# Minibinder mutations against a Bifidobacterium tail terminator

The target is the tail terminator of *Bifidobacterium pseudolongum*.

Target sequence: MVKRITGAWADPLAMTIHWLTTDATLHATVTATPPADMHTALPLIVCSLAPGGGYDEYTRSQQVDIDIYATGHAQAMRVMAGVEARLAVLQGTGDEYGYVDESELTGFAELPHTPPDIIRLAGTVTLAMRPQ

Starting binder: SKRARRMRRYLAWKLALIRAAAAEGVDVPNDPEFWLPEIEYRLAKKLARSNPEIRALLEKIERFLA

All structures and binding effects described here come from computation, and none has been measured.

## Helix 1, the central loop and helix 2

The first candidate, K2T+R6Y, ranks lower than the starting binder, which remains the running best. It removes two positive charges from helix 1, but neither design adopts a reliable binding position, so contacts cannot explain the difference.

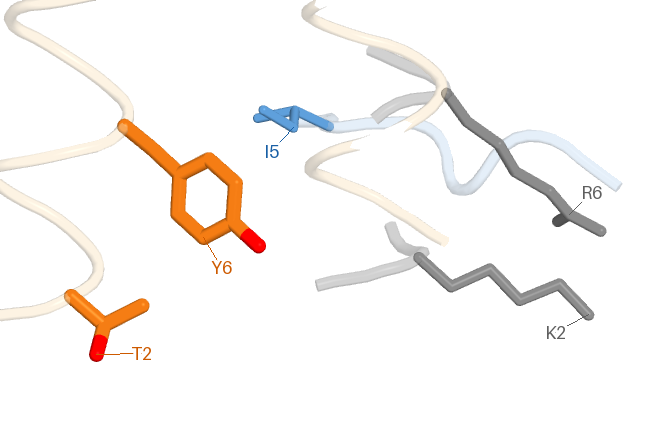
R6Y+K2T near target I5, with the old binder superposed on the new pose; in the close-ups, old side chains are gray, new ones orange and target residues blue. Each close-up shows one of several predicted models, with close polar atoms joined by dashes; the description keeps to bonds found in a majority of the models.

With P37M+L43A, predicted affinity rises sharply, and this candidate becomes the running best. The binder now has a defined placement: M37 in the loop lies against target I5 and P131, while A43 in helix 2 meets target Y58. Methionine offers a flexible hydrophobic chain and alanine may let the helix approach the ring closely, though their contributions cannot be separated.

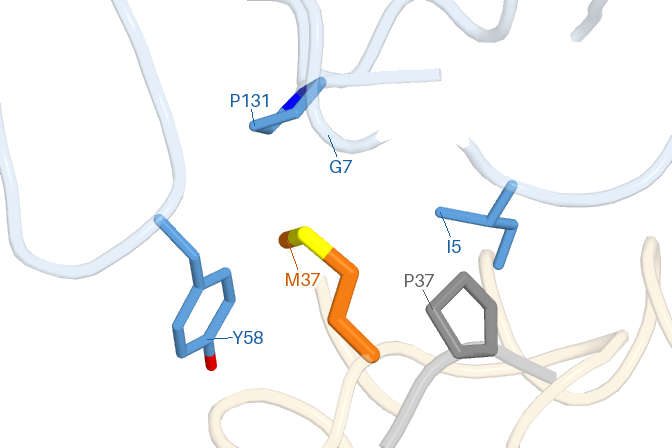
P37M with target I5, G7, Y58 and P131.

F34E+M37P is expected to be a much weaker binder. In the running best, F34 covers target V2, K3 and R4, and M37 reaches target I5 and P131. With a charge replacing the aromatic ring and a rigid proline replacing methionine, the loop loses its fit and the binder can no longer be placed with confidence.

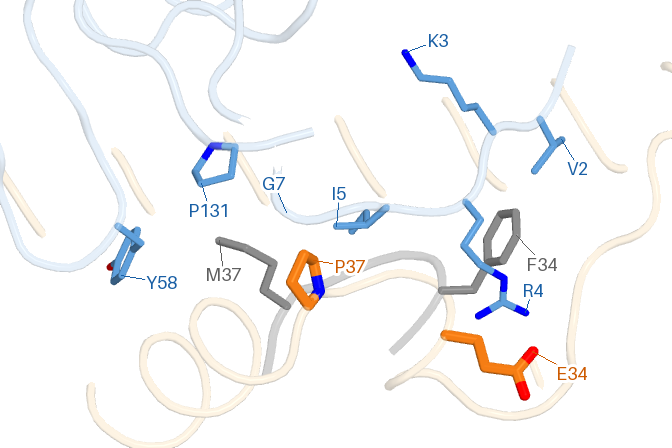
F34E+M37P superposed on the earlier pose, beside target V2, K3, R4, I5 and P131.

## The charged contacts and their neighbors

R6Q+E40S ranks far lower. Binder R6 lies against target D101 and E102, forming a salt bridge with the latter, while binder E40 rests on target Y58 and pairs with target R130. Removing both ion pairs at once plausibly explains why the binding mode becomes uncertain.

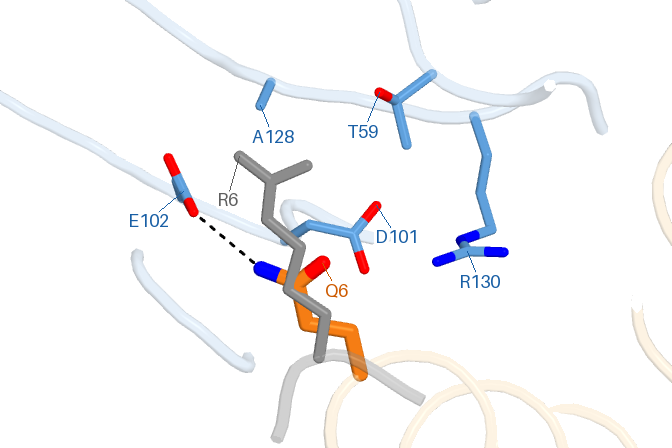
R6Q with target D101, E102 and R130.

The mutations M37E+E40H cause a steep fall in predicted affinity, and no dependable pose remains. Glutamate at 37 brings a charge to the nonpolar side chains of target I5 and P131. Histidine at 40 cannot supply the negative charge that complements target R130, so either mutation could be responsible.

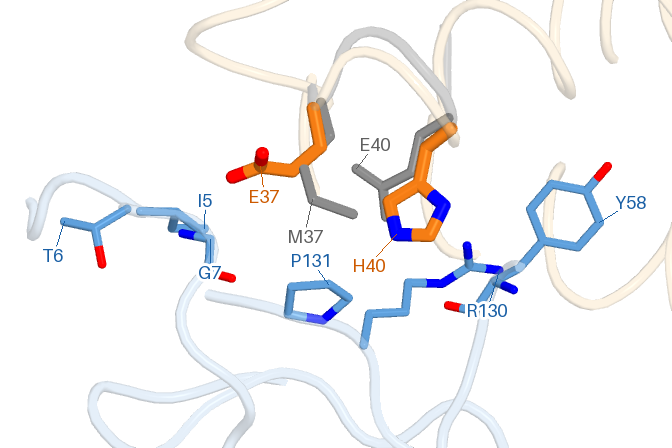
M37E+E40H with target I5, Y58, R130 and P131.

For M7I+V26P, the modelled interface deteriorates badly. M7 in helix 1 had leaned on target Y58, whereas V26 in the loop only grazed target V2. The candidate has no well-defined placement, perhaps because branched isoleucine fits the ring poorly or because proline reshapes the loop.

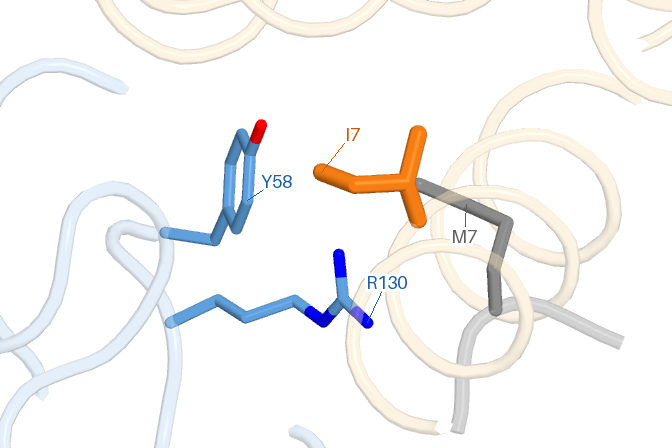
M7I with target Y58 and R130.

E33R+E40S also ranks far below the running best, again without a settled binding position. Binder E33 makes only a marginal contact with target I5, which leaves the loss of E40's salt bridge to target R130 as the likelier cause. The charge reversal in the loop may also contribute.

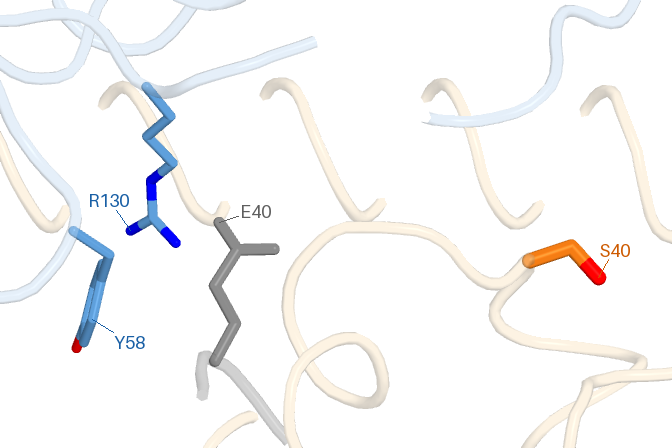
E40S superposed on the earlier pose, beside target Y58 and R130.

R6Q+L17R is expected to be a stronger binder and is carried forward. Q6 replaces the salt bridge to target E102 with a hydrogen bond, and binder K2 takes up the ion pair. Position 17 in helix 1, previously without a steady contact, now brushes acidic target D95 and E96, a reasonable setting for arginine.

The binder also shifts: F34 leaves target V2, K3 and R4, while W35 gains target K3 and M37 gains target T6. That R6Q is tolerated here casts further suspicion on E40S, its earlier partner.

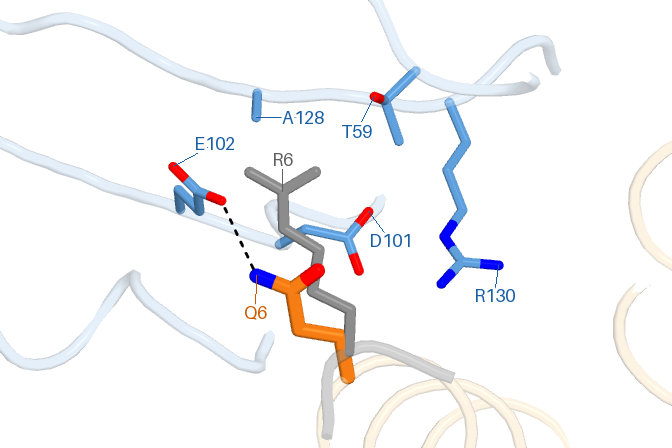
R6Q with target T59, D101, E102, A128 and R130.

## The target's N-terminus and the Y58 patch

Predicted affinity falls heavily with L36I+I39S. In the loop, L36's packing on target V2 gives way to glancing contacts along target residues 2 to 5. In helix 2, I39 had covered target E57 and Y58, but small, polar serine merely skims target P131. Binder M7 also loses Y58, suggesting that hydrophobic cover of this ring matters.

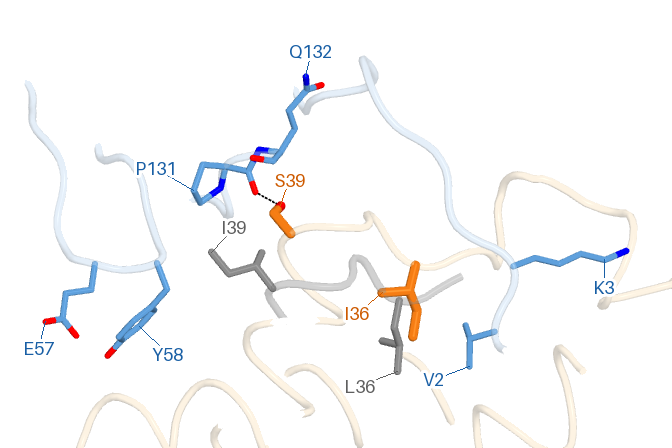
L36I+I39S with target V2, K3, E57, Y58 and P131.

F34E+K46R ranks lower than the running best. Neither position had a steady target contact, and R46 in helix 2 gains a salt bridge to target E57. However, binder W35 loses target K3 and binder Y41 loses target V2. Glutamate at 34 may unsettle the neighboring loop without touching the target itself.

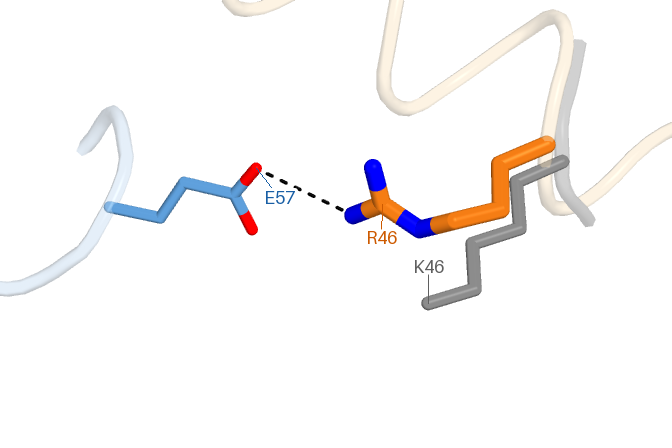
K46R with target E57.

With W13Y+A43L, the modelled interface deteriorates greatly. W13 in helix 1 spans target T93, G94 and Y99; the smaller tyrosine gives up T93, although it hydrogen-bonds to the backbone of target D95. Leucine at 43 makes less contact with target Y58 than alanine did, as if its bulk holds the helix away. Binder M7 loses Y58 too, and binder R9 loses a hydrogen bond to the backbone of target Q91.

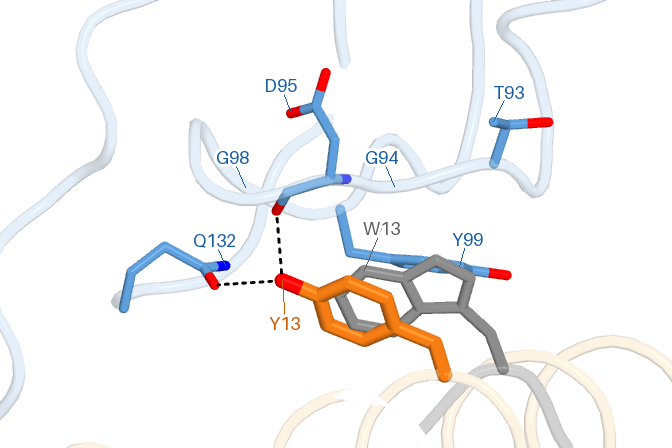
W13Y with target T93, G94, D95, G98 and Y99.

L36I+M37P raises predicted affinity and becomes the running best. Position 36 trades packing on target V2 for a backbone-to-backbone hydrogen bond with target I5, and binder E38 forms another with the same residue. Proline keeps methionine's contact with target I5 and exchanges target T6 and G7 for P131 and Q132. Binder W35 adds target R4, and the backbone of Q6 bonds to target R130.

Branched isoleucine and rigid proline may together hold the loop in a shape suited to backbone pairing. Each mutation has already appeared in a much poorer candidate, so their value seems to depend on context.

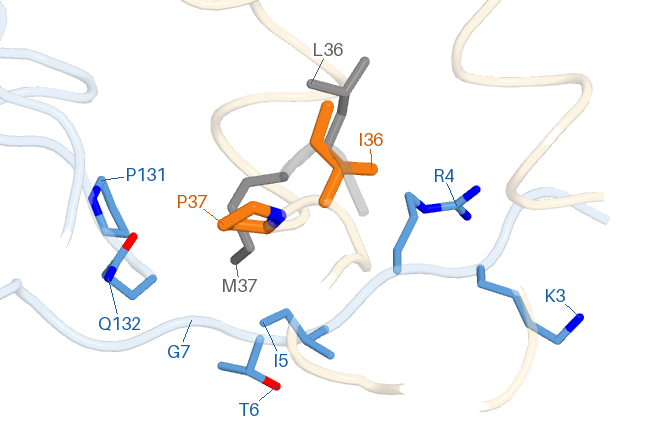
M37P+L36I with target K3, R4, I5, T6, G7, P131 and Q132.

M7E+E40S is expected to be a far weaker binder. E7 forms a salt bridge to target R130 but gives up methionine's packing on target Y58. Meanwhile, serine at 40 only grazes target R130 and P131, where glutamate had paired with R130 and lain against both residues and Y58. Binder W35 also loses target K3 and R4. Moving the negative charge to helix 1 apparently cannot make up for the lost packing.

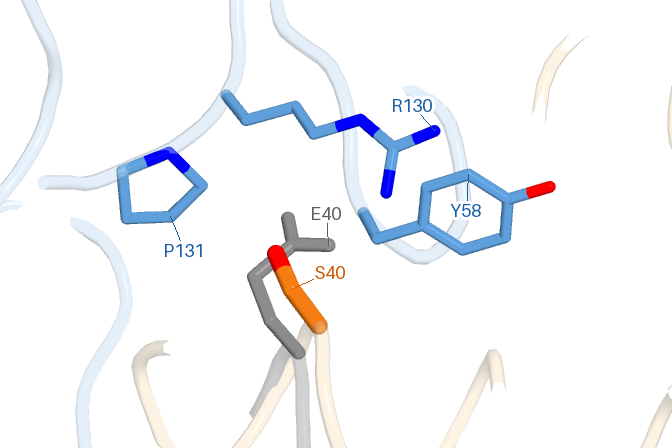
E40S with target Y58, R130 and P131.

F34E+A43L drops far down the ranking. Position 34 has no steady contact in either form, and leucine at 43 still meets target Y58, so the direct contacts explain little. The losses lie elsewhere: binder M7 leaves target Y58, W35 leaves target K3, and Q6 loses its bond to target R130. The first loss echoes the earlier A43L candidate and the second the preceding F34E candidate, suggesting that both mutations act on their neighbors.

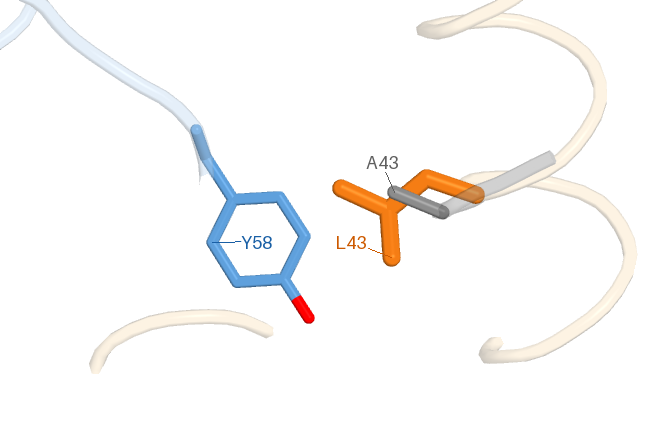
A43L with target Y58.

## The flanks and the R130 patch

K46R+I54V leaves predicted affinity essentially unchanged, and the running best is retained. R46 again forms a salt bridge with target E57, but binder R3 loses its own, so one partner seems simply to replace another. Position 54 in helix 3 has no steady target contact as either residue. This result points to F34E as the likelier liability in F34E+K46R, although the background differs.

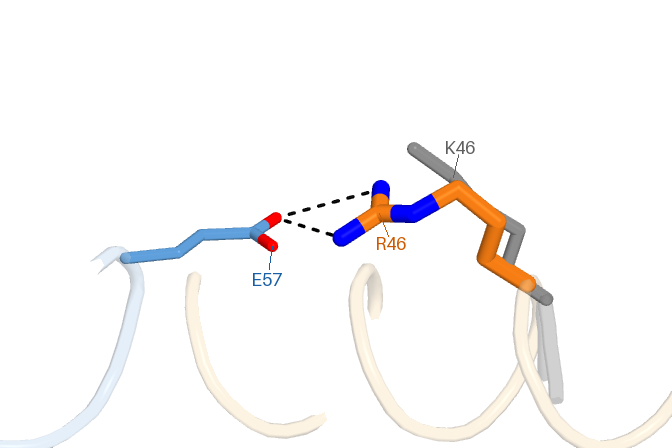
K46R with target E57.

With K2L+L65I, the modelled interface deteriorates. Isoleucine at 65 in helix 3 preserves both the packing on target V2 and the backbone hydrogen bond with target K3. Leucine at 2 cannot form lysine's salt bridge to target E102, which is the more probable cause. A new bond from the backbone of binder P29 to target K3 does not appear to compensate.

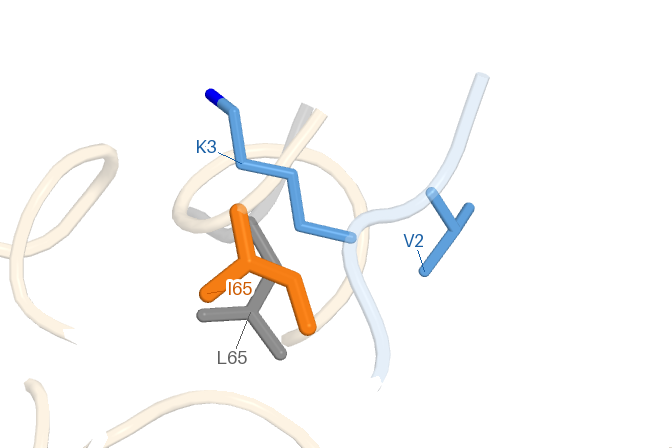
L65I with target V2 and K3.

R17H+E40F ranks far lower and cannot be positioned reliably. R17 had only light contacts with target D95 and E96, whereas E40 sat among target Y58, R130 and P131. Phenylalanine offers bulk but no charge for R130, making it the main suspect, though its effect is not isolated.

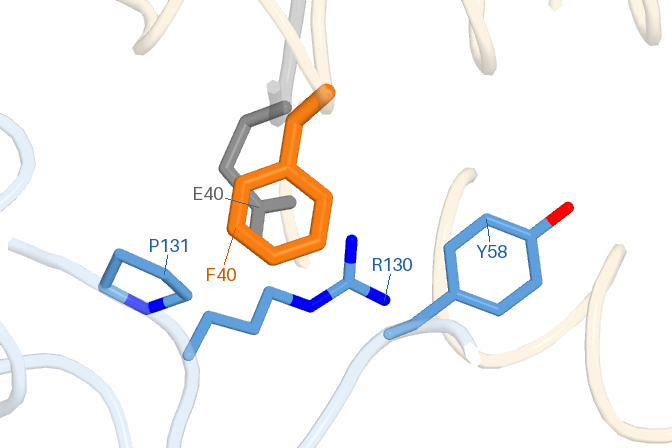
E40F with target Y58, R130 and P131.

## The complete interface

The best design overall is the L36I+M37P candidate, which has a confidently modelled interface and ranks far above the start. It carries R6Q+L17R+L36I+L43A relative to the starting binder, with position 37 restored to proline.

Final binder: SKRARQMRRYLAWKLARIRAAAAEGVDVPNDPEFWIPEIEYRAAKKLARSNPEIRALLEKIERFLA

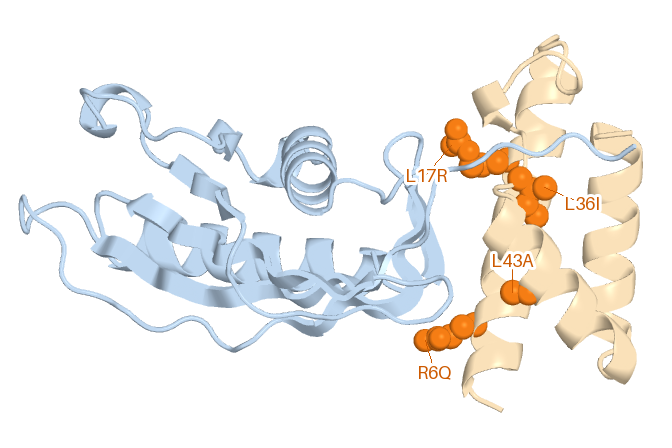
The whole final complex, with the target pale blue, the binder pale orange and side chains that differ from the start as orange spheres.

## What the target wants from a binder

The predictions favor a binder that surrounds target Y58 with nonpolar side chains: methionine at 7, isoleucine at 39 and a small alanine at 43. Beside them, glutamate at 40 combines packing with a salt bridge to target R130. Every candidate replacing it ranks far lower, although each also carries a second mutation.

Along helix 1, the predictions favor broad aromatic rings, with W13 over target T93 to D95, G98 and Y99, and Y10 against target Y99 and R130. Positive side chains at binder positions 2 and 3 complement target E102 and E57, while neutral glutamine at 6 suffices to hydrogen-bond with E102.

The target's N-terminal segment is best served, in the models, by backbone pairing supported by packing. Binder I36 and E38 bond to target I5, with W35 and P37 packed alongside, and E38 also forms a salt bridge with target R4. Binder Y41, E62 and L65 cover target V2, and the backbones of L65 and A66 bond to target K3.

The predictions argue against losing the acid at 40, enlarging 43, putting polar residues at 7 or 39, shrinking W13, removing the charge at 2, and placing glutamate at 34 or 37. An added salt bridge offers little predicted benefit when it displaces an existing one or comes at the cost of packing.